# Fitting an antibody to a lysine-rich edge of fibronectin type-III domain containing protein 3a

The surface this antibody Fv covers lies along one edge of a domain from fibronectin type-III domain containing protein 3a. It consists of an exposed loop, rich in lysine, and the strands beside it.

Target: GSSGSSGVVEFTTCPDKPGIPVKPSVKGKIHSHSFKITWDPPKDNGGATINKYVVEMAEGSNGNKWEMIYSGATREHLCDRLNPGCFYRLRVYCISDGGQSAVSESLLVQTPAVSGPSSG

Starting design: VH: EVQLVESGGGLVQPGGSLRLSCVASGLNIDDYEISWVRQAPGKGLEWVSAINGKIDEIYYSDSVKGRFTISRDSSMNTLYLQMDSLRVEDTAVYFCARDKDDEDSLYPGDDGAFEYWGQGTLVTVSS VL: QSVVTQPPSVSAAPGQKVTISCSGGSFNIGSHDVSWYQQLPGTAPKLLIYDNDKRPSGIPDRFSGSKSGTSATLDITGLQTGDEADYYCGTLDESGTGNVFGGGTKLTVL

This is the structural model for those sequences.
Amino acid sequence: GSSGSSGVVEFTTCPDKPGIPVKPSVKGKIHSHSFKITWDPPKDNGGATINKYVVEMAEGSNGNKWEMIYSGATREHLCDRLNPGCFYRLRVYCISDGGQSAVSESLLVQTPAVSGPSSG
Amino acid sequence: EVQLVESGGGLVQPGGSLRLSCVASGLNIDDYEISWVRQAPGKGLEWVSAINGKIDEIYYSDSVKGRFTISRDSSMNTLYLQMDSLRVEDTAVYFCARDKDDEDSLYPGDDGAFEYWGQGTLVTVSS
Amino acid sequence: QSVVTQPPSVSAAPGQKVTISCSGGSFNIGSHDVSWYQQLPGTAPKLLIYDNDKRPSGIPDRFSGSKSGTSATLDITGLQTGDEADYYCGTLDESGTGNVFGGGTKLTVL
Repeated sequence: GSSGSSGVVEFTTCPDKPGIPVKPSVKGKIHSHSFKITWDPPKDNGGATINKYVVEMAEGSNGNKWEMIYSGATREHLCDRLNPGCFYRLRVYCISDGGQSAVSESLLVQTPAVSGPSSG
Repeated sequence: EVQLVESGGGLVQPGGSLRLSCVASGLNIDDYEISWVRQAPGKGLEWVSAINGKIDEIYYSDSVKGRFTISRDSSMNTLYLQMDSLRVEDTAVYFCARDKDDEDSLYPGDDGAFEYWGQGTLVTVSS
Repeated sequence: QSVVTQPPSVSAAPGQKVTISCSGGSFNIGSHDVSWYQQLPGTAPKLLIYDNDKRPSGIPDRFSGSKSGTSATLDITGLQTGDEADYYCGTLDESGTGNVFGGGTKLTVL
């Protein structure tokens, strides 16, 4: 059989799970039906580039029915088609080749009540 | 190119009313958030009210809620501020100002970075 | 009683540097981006800085902004007599639906 070449034995450690992203925050004004959130990457990426972020949202000030509303590489998301005068909770986690982080601390946002339209 | 021109200021007694106008050119008011910002003589800037033309939402400072009404006329490309129950402390130069564009948003910029300003119109409330 | 404060005045000689501070709290400056305005006597304000540290087209790089925690600063280097003006910071208010300005700073160029 063929023999392998001699040489440097290369060891590569597997990356660890990334750390938890910071709690998301609102960017810009809170509208009756929408708001934009942003977040920072985790302080520790676990030795691999973050592939994507996932945002989950639950309706209600104590809501616990989390639904994914965003999955992507950017660190911002427009939360839209929301009801006015309602509470929403938001949290984020990230994914790398090392795995999935735990979820962040949740953000609580209240949309304002509807103001009357003035457009002609 | 882009211009905002305020008018309608004047002298009025306490309890009176005035309507200010802001005529826009070089931009469509339906595409932006536009604010009224006032400045009392010798004092600083104070935000008063805004209308977001794209999403049709209206905002007021606590100091004017219930007394002032912001509105627009898309066909005239004009923003209005109806000021009722005027008080001496409403004396100010009133500017209209357009928030800066946010290229990555389906909504116009609303961070309070006012890129274009009119020259202002003076409202004096005194007996 | 402005919840966002600035020194009432600052002064420096031509060619020098001046720093103007803007101090607020967690729910205005701490949560939102800061803008800066120059108001020359008898004129409307002019945007100098947006998004804490970005300059609109036409603003020279001797104007720079920064934000840390609940404070923001405007630095002006190479002062010129034409820089003599009132300067305001601005940001979103605690409600998330309105705006607040600092009280303003008068810059005198000696």

Numbering is sequential along each chain. Binder residues are labelled VH or VL, and unlabelled residues belong to the target. Structures and outcomes alike come from computation, with nothing measured at the bench.

At the start, the target loop from Lys27 to His31 is surrounded by acids. VH Asp111, VL Asp33 and VL Asp51 pair with Lys27, VH Glu33 pairs with Lys29, and VH Asp110 lies along Gly28 and Lys29. Each candidate is made from the best design so far and compared with it.

## 1. VL D33Y

Swapping VL Asp33 for tyrosine in CDR-L1 gives a design that is predicted to bind better. The salt bridge to Lys27 becomes a ring resting against that lysine. VL Asp51 also lets go of Lys27, but VH Asp102 picks it up. With other acids available for the charge, covering the lysine's hydrocarbon stem is probably the more useful job. The swap is kept.

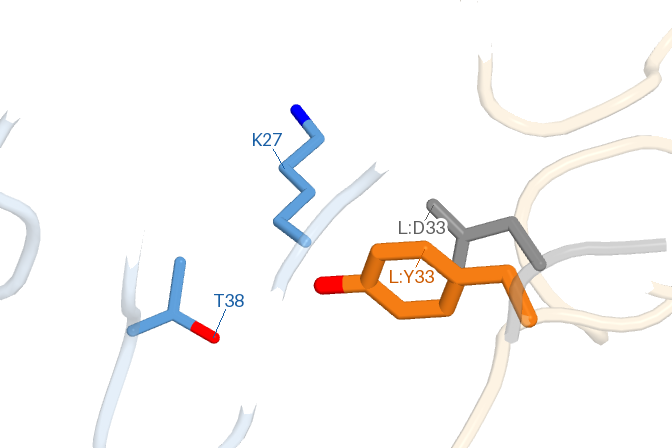
VL D33Y beside target Lys27 and Thr38, with the old side chain in gray, the new one in orange and the target's residues in blue. Throughout, dashed lines are the polar contacts of just the one model drawn; the discussion ignores those that don't recur across predictions.

## 2. VH D110N and VL N99H

With VH D110N in CDR-H3 and VL N99H in CDR-L3, the candidate ranks far lower. No reliable placement on the target emerges. VH Asp110 had hydrogen-bonded to His31 and the Lys29 backbone, and VL Asn99 to Lys29. Both swaps disturb partners of the same lysine, and either could be responsible.

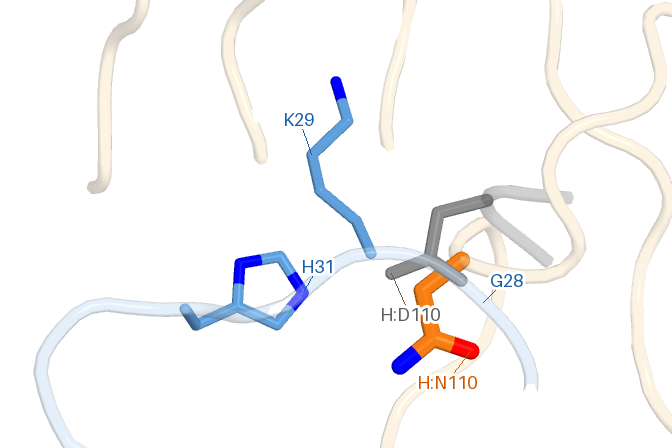
VH D110N with target Gly28, Lys29 and His31.

## 3. VH G109Y and VL G98P

Replacing two glycines, through VH G109Y in CDR-H3 and VL G98P in CDR-L3, yields a design predicted to bind far better. VH Tyr109 reaches Lys36, where glycine made no lasting contact, and VL Pro98 turns a glancing touch on Lys29 into close packing.

The binder shifts, giving up CDR-H2 packing against His31 and engaging CDR-L1. VL Phe27 meets Leu108, and the backbones of VL Gly30 and VL Ser31 bond to Lys23 and Val26, respectively. Added surface and stiffer loops may both help, though the credit cannot be divided. Both swaps go forward.

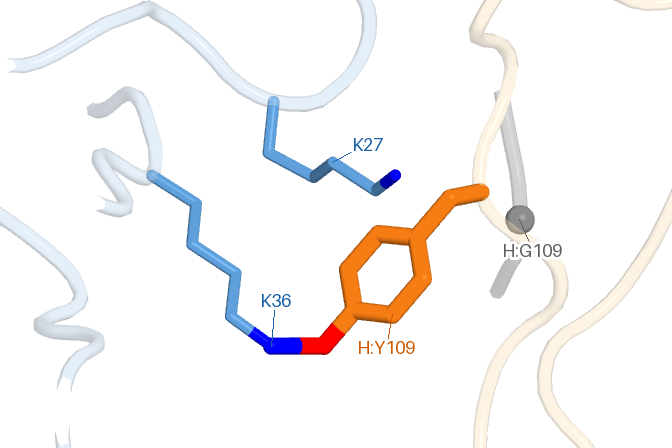
VH G109Y with target Lys27 and Lys36.

## 4. VH D111S and VL T97V

The pairing of VH D111S in CDR-H3 with VL T97V in CDR-L3 ranks far lower. Serine gives up the aspartate's salt bridge to Lys27 and only grazes Gly28, while the valine finds Pro112. The binder moves back toward His31, and VL Gly30 releases Lys23. The lost charge is a plausible cost, but it is not tested separately.

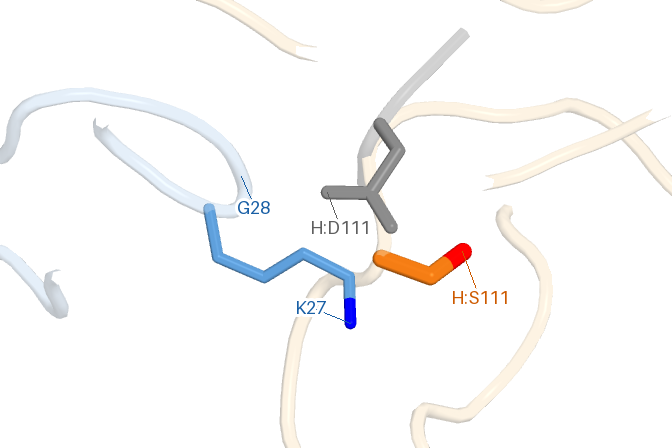
VH D111S with target Lys27 and Gly28.

## 5. VL E94D and VL T97V

Two CDR-L3 swaps, VL E94D and VL T97V, together are predicted to bind far worse. VL Glu94 had leaned on Ile30, which the shorter aspartate no longer reaches. VL Val97 gains a backbone hydrogen bond to Lys29, evidently without rescuing the pair.

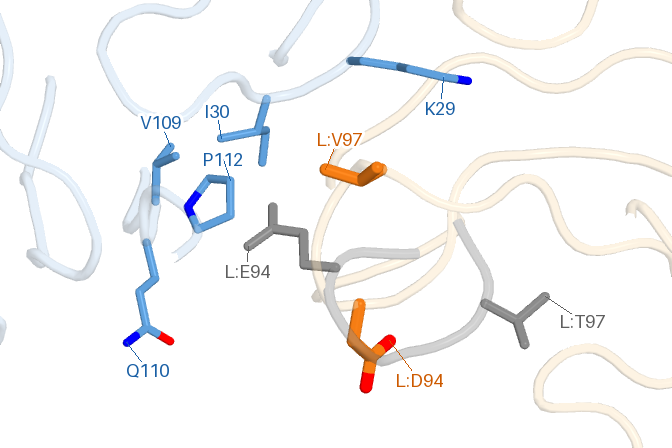
VL E94D and VL T97V with target Lys29, Ile30, Val109, Gln110 and Pro112.

## 6. VL T97V

On its own, VL T97V ranks far lower. The threonine had no consistent target contact. Valine settles against Lys29, but VL Leu92 and VL Pro98 lose their packing there, and VL Asp53 comes close to the like-charged Asp40. The two side chains are nearly the same shape, so the hydroxyl may help organize CDR-L3. This swap could by itself account for the previous two results.

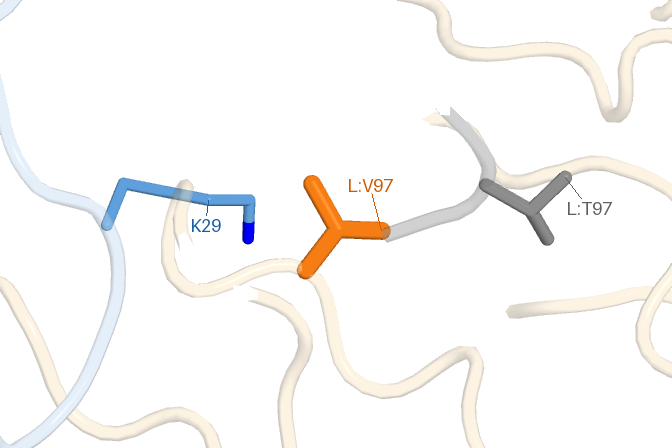
VL T97V near target Lys29, with the old binder laid onto the new pose.

## 7. VL D51W and VL E94V

Combining VL D51W in CDR-L2 with VL E94V in CDR-L3 gives far worse predicted binding. VL Asp51, paired again with Lys27 in the best design so far, becomes a tryptophan that hardly reaches it. The valine keeps the contact with Ile30 and VL Phe27 gains Phe87, but VH Asp110 loses its bond to the Lys29 backbone. Trading an acid for bulk beside Lys27 is a likely, though unproven, cause.

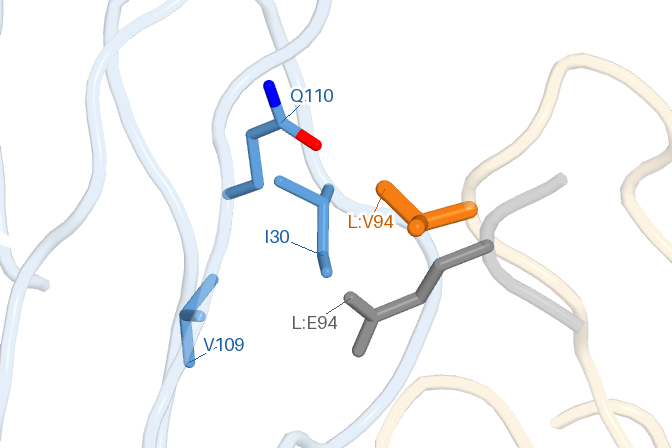
VL E94V with target Ile30, Val109 and Gln110.

## 8. VH D56Q

The CDR-H2 swap VH D56Q leaves the rank essentially unchanged. Neither side chain holds a contact with the target, so this charge seems to matter little. The aspartate stays.

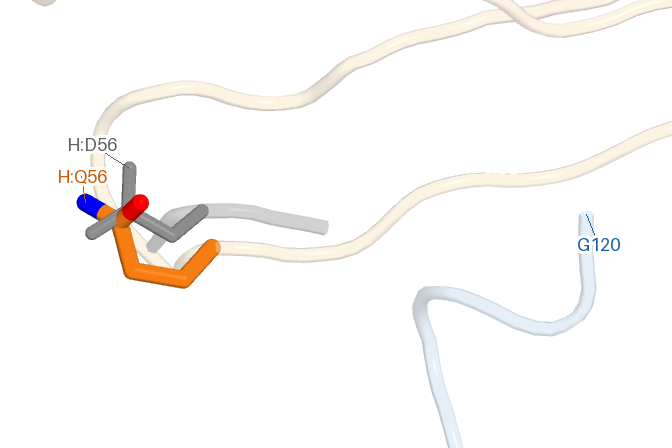
VH D56Q with target Gly120.

## 9. VL S31K

Putting lysine into CDR-L1, as VL S31K, is predicted to weaken binding. The backbone bond to Val26 survives, and the lysine adds a hydrogen bond to the Leu108 backbone. However, the binder shifts, separating VL Phe27 from Leu108, VL Gly30 from Lys23 and VL His32 from Ile30. A long side chain here appears to unseat its neighbours.

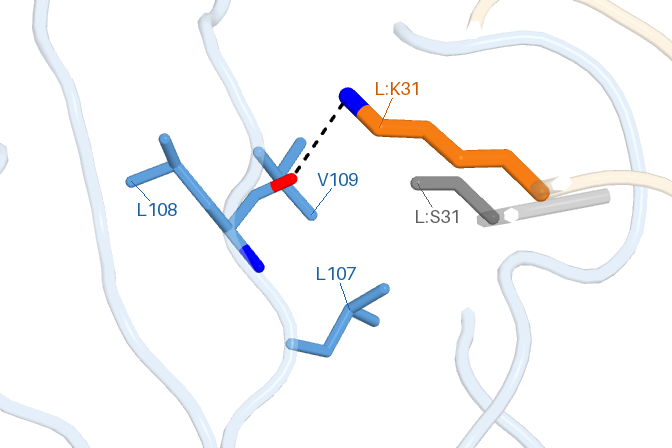
VL S31K with target Leu107, Leu108 and Val109.

## 10. VH Y59V

With VH Y59V in CDR-H2, the candidate ranks lower. Valine touches Lys29 as tyrosine did, but presumably covers less of it. Elsewhere, VH Leu106 gains Glu76, VL Phe27 leaves Leu108, and VL Asp53 approaches Asp40, where repulsion is expected.

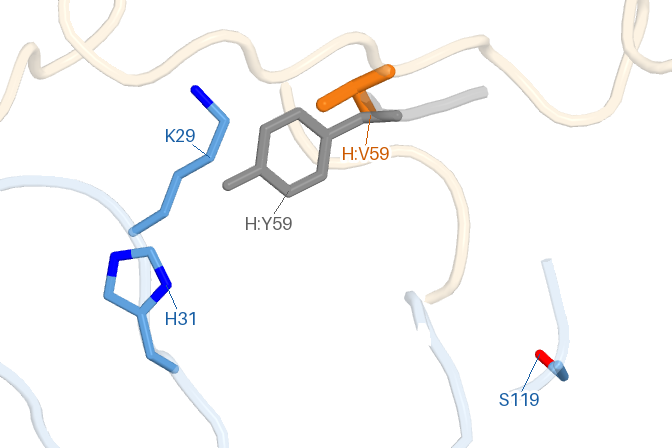
VH Y59V with target Lys29, His31 and Ser119.

## 11. VH E57Y and VL S31W

Adding aromatics through VH E57Y in CDR-H2 and VL S31W in CDR-L1 ranks far lower. The complex cannot be modelled with confidence. VH Glu57 had no persistent contact, whereas VL Ser31 lay backbone to backbone with Val26. Crowding by tryptophan would agree with the lysine result, although the tyrosine cannot be cleared.

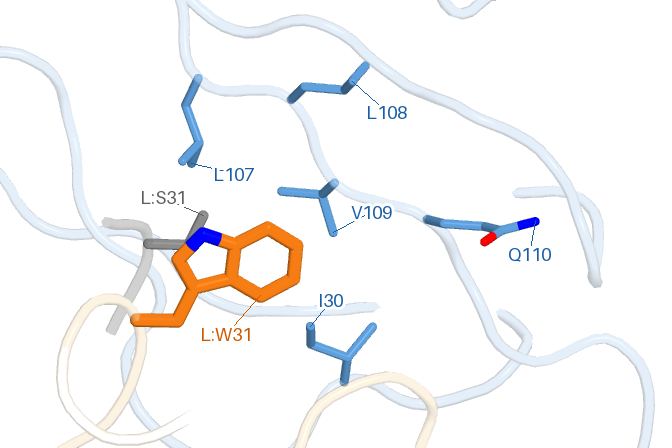
VL S31W with target Ile30 and Leu107 through Gln110.

## 12. VH D56S and VL G30A

The small swaps VH D56S in CDR-H2 and VL G30A in CDR-L1 are predicted to bind far worse together. VH position 56 remains out of contact, while the alanine loses glycine's backbone bond to Lys23. The binder shifts, and VH Tyr59 and VH Asp111 stop packing against their lysines. Since VH position 56 tolerated glutamine, suspicion falls on the alanine, which may disfavor a backbone shape that glycine allows.

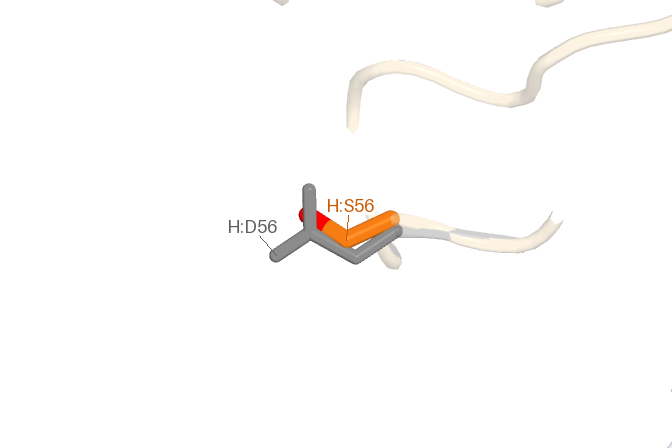
VH D56S, with the old binder laid onto the new pose and no target residue close enough to draw.

## 13. VH Y59L

Leucine in CDR-H2, VH Y59L, ranks lower. Contact with Lys29 persists and VH Tyr107 gains Leu78, but VH Asp111 loses its bond to the Gly28 backbone. Taken with valine, this suggests that a flat aromatic ring suits the lysine better than a branched aliphatic group.

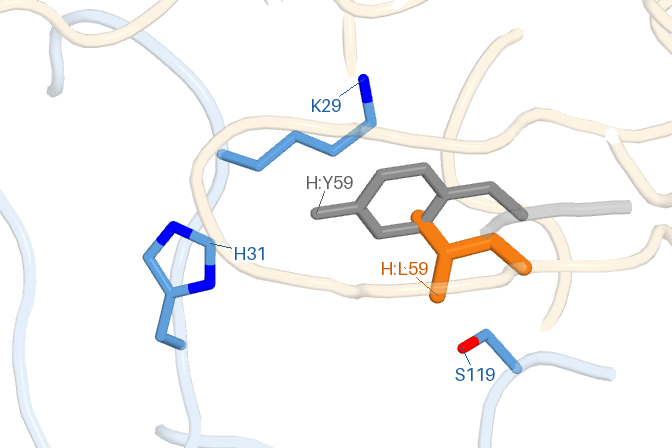
VH Y59L with target Lys29, His31 and Ser119.

## 14. VH Y59Q and VL D51Q

Predicted binding is worse with VH Y59Q in CDR-H2 and VL D51Q in CDR-L2. VH Gln59 both touches Lys29 and hydrogen-bonds to it, but VL Gln51 abandons Lys27. As the binder shifts, VH Asp111 loses its salt bridge to Lys27 too. The missing ring and the missing acid may each contribute.

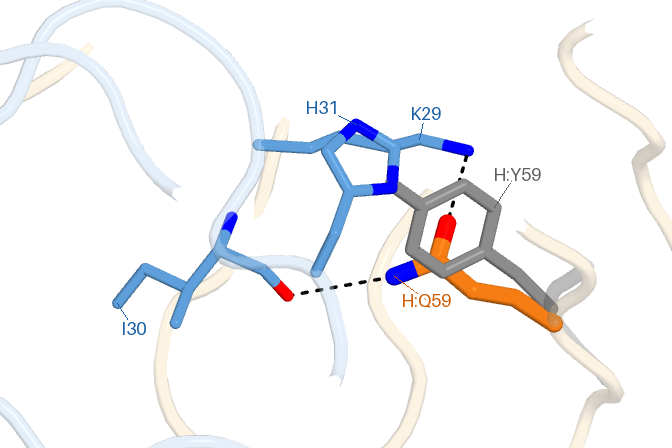
VH Y59Q with target Lys29, Ile30 and His31, the old binder laid onto the new pose.

## 15. VH P108W and VH Y109F

The adjacent CDR-H3 swaps VH P108W and VH Y109F rank higher. Where tyrosine met only Lys36, phenylalanine nestles among His31, Lys36 and Leu78. VH Ser105 now hydrogen-bonds to Lys36 and Glu76, and the VH Leu106 backbone to Glu76, although VH Asp111 releases Gly28. Like the proline, the tryptophan has no stable target contact, so any benefit from it probably comes through loop shape. Neither swap is isolated, and both are kept.

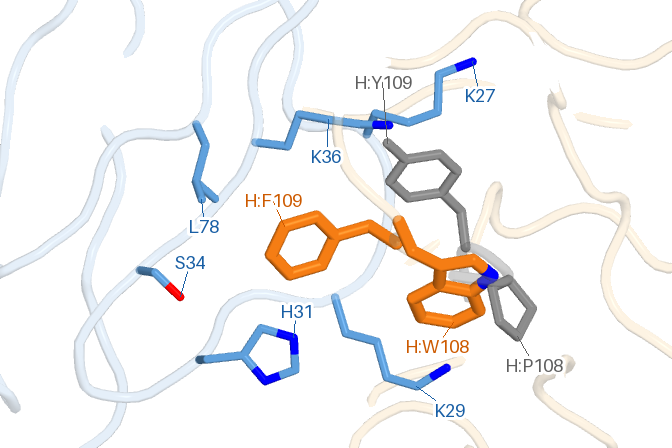
VH P108W and VH Y109F with target Lys27, Lys29, His31, Ser34, Lys36 and Leu78.

## 16. VH F109Y and VH D111S

A candidate carrying VH F109Y and VH D111S, both in CDR-H3, is predicted to bind worse. Tyrosine keeps the phenylalanine's contacts, adds Phe35 and hydrogen-bonds to Ser34. Serine forfeits the salt bridge to Lys27, and CDR-L1 loses its hold on Leu108, Lys23 and Ile30. The missing acid looks the likelier cause, though the pair cannot settle whether the hydroxyl helps or hurts.

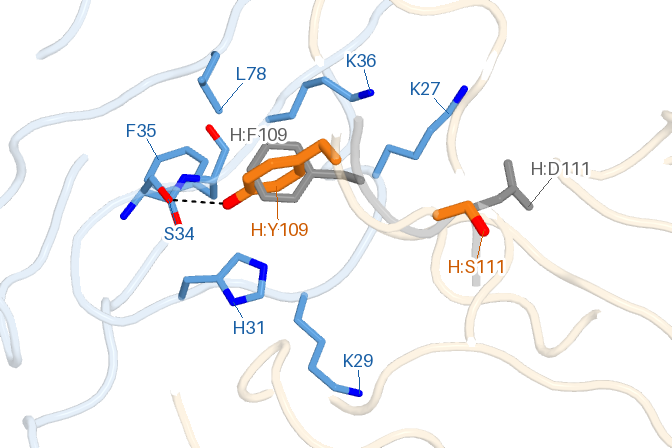
VH F109Y and VH D111S with target Lys27, Lys29, His31, Ser34, Phe35, Lys36 and Leu78.

## 17. VL T97V

Made on the current best design so far, VL T97V ranks lower. Unlike the threonine, valine engages the target, touching Pro112 and bonding through its backbone to Lys29. Meanwhile VH Asp110 slips off Gly28, VH Asp111 off Lys27 and VL Phe27 off Leu108. Again, its new contacts seem to come at the expense of established ones.

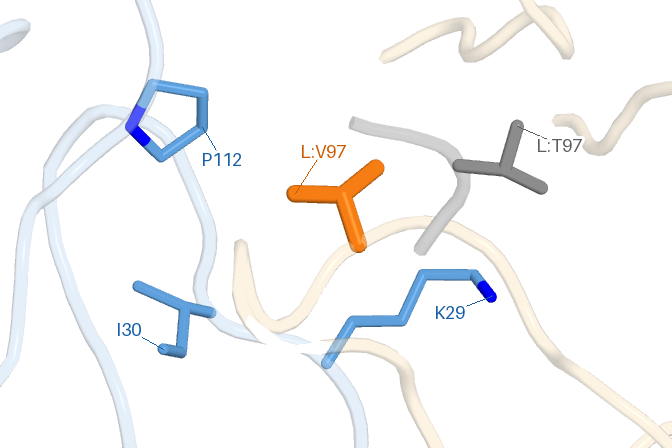
VL T97V with target Lys29, Ile30 and Pro112, the old binder laid onto the new pose.

## The final design

Candidate 15 is the best overall. It carries VH P108W, VH G109F, VL D33Y and VL G98P, has a confidently modelled interface, and is predicted to bind far better than the start.

Final design: VH: EVQLVESGGGLVQPGGSLRLSCVASGLNIDDYEISWVRQAPGKGLEWVSAINGKIDEIYYSDSVKGRFTISRDSSMNTLYLQMDSLRVEDTAVYFCARDKDDEDSLYWFDDGAFEYWGQGTLVTVSS VL: QSVVTQPPSVSAAPGQKVTISCSGGSFNIGSHYVSWYQQLPGTAPKLLIYDNDKRPSGIPDRFSGSKSGTSATLDITGLQTGDEADYYCGTLDESGTPNVFGGGTKLTVL

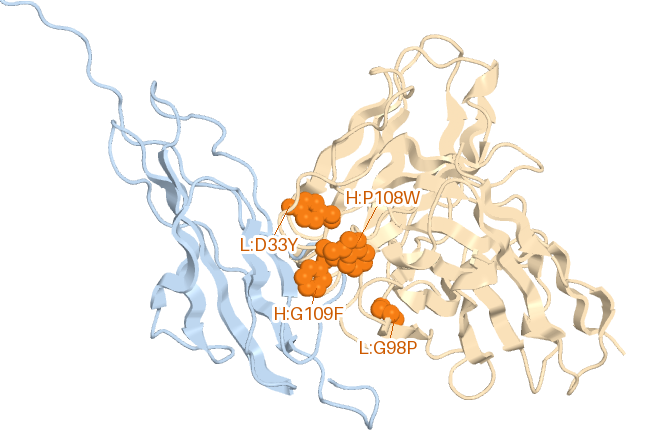
The final complex, with the target in pale blue, the binder in pale orange and side chains that differ from the start as orange spheres.

## What this target wants

The predictions favor giving the loop's lysines both a countercharge and a surface to lie against. Lys27 takes acids at VH 111 and VL 51 and a ring at VL 33. Lys29 takes acids at VH 33 and VH 110, a hydrogen bond from VL Asn99, and cover from VH Tyr59, VL Leu92 and VL Pro98.

The favored design also grips the strands on either side. An aromatic at VH 109 sits among His31, Lys36 and Leu78, while VH residues 105 to 107 engage Lys36 and Glu76. In CDR-L1, VL Phe27 covers Phe87 and Leu108, and small residues at VL 30 and VL 31 offer backbone bonds to Lys23 and Val26.

The predictions argue against valine at VL 97, aliphatic replacements for VH Tyr59 and a long side chain at VL 31. With less certainty, because these swaps came only in pairs, they also disfavor removing the acids at VH 110, VH 111 or VL 51, or the glycine at VL 30. A new contact is best judged by what it displaces across the rest of the interface.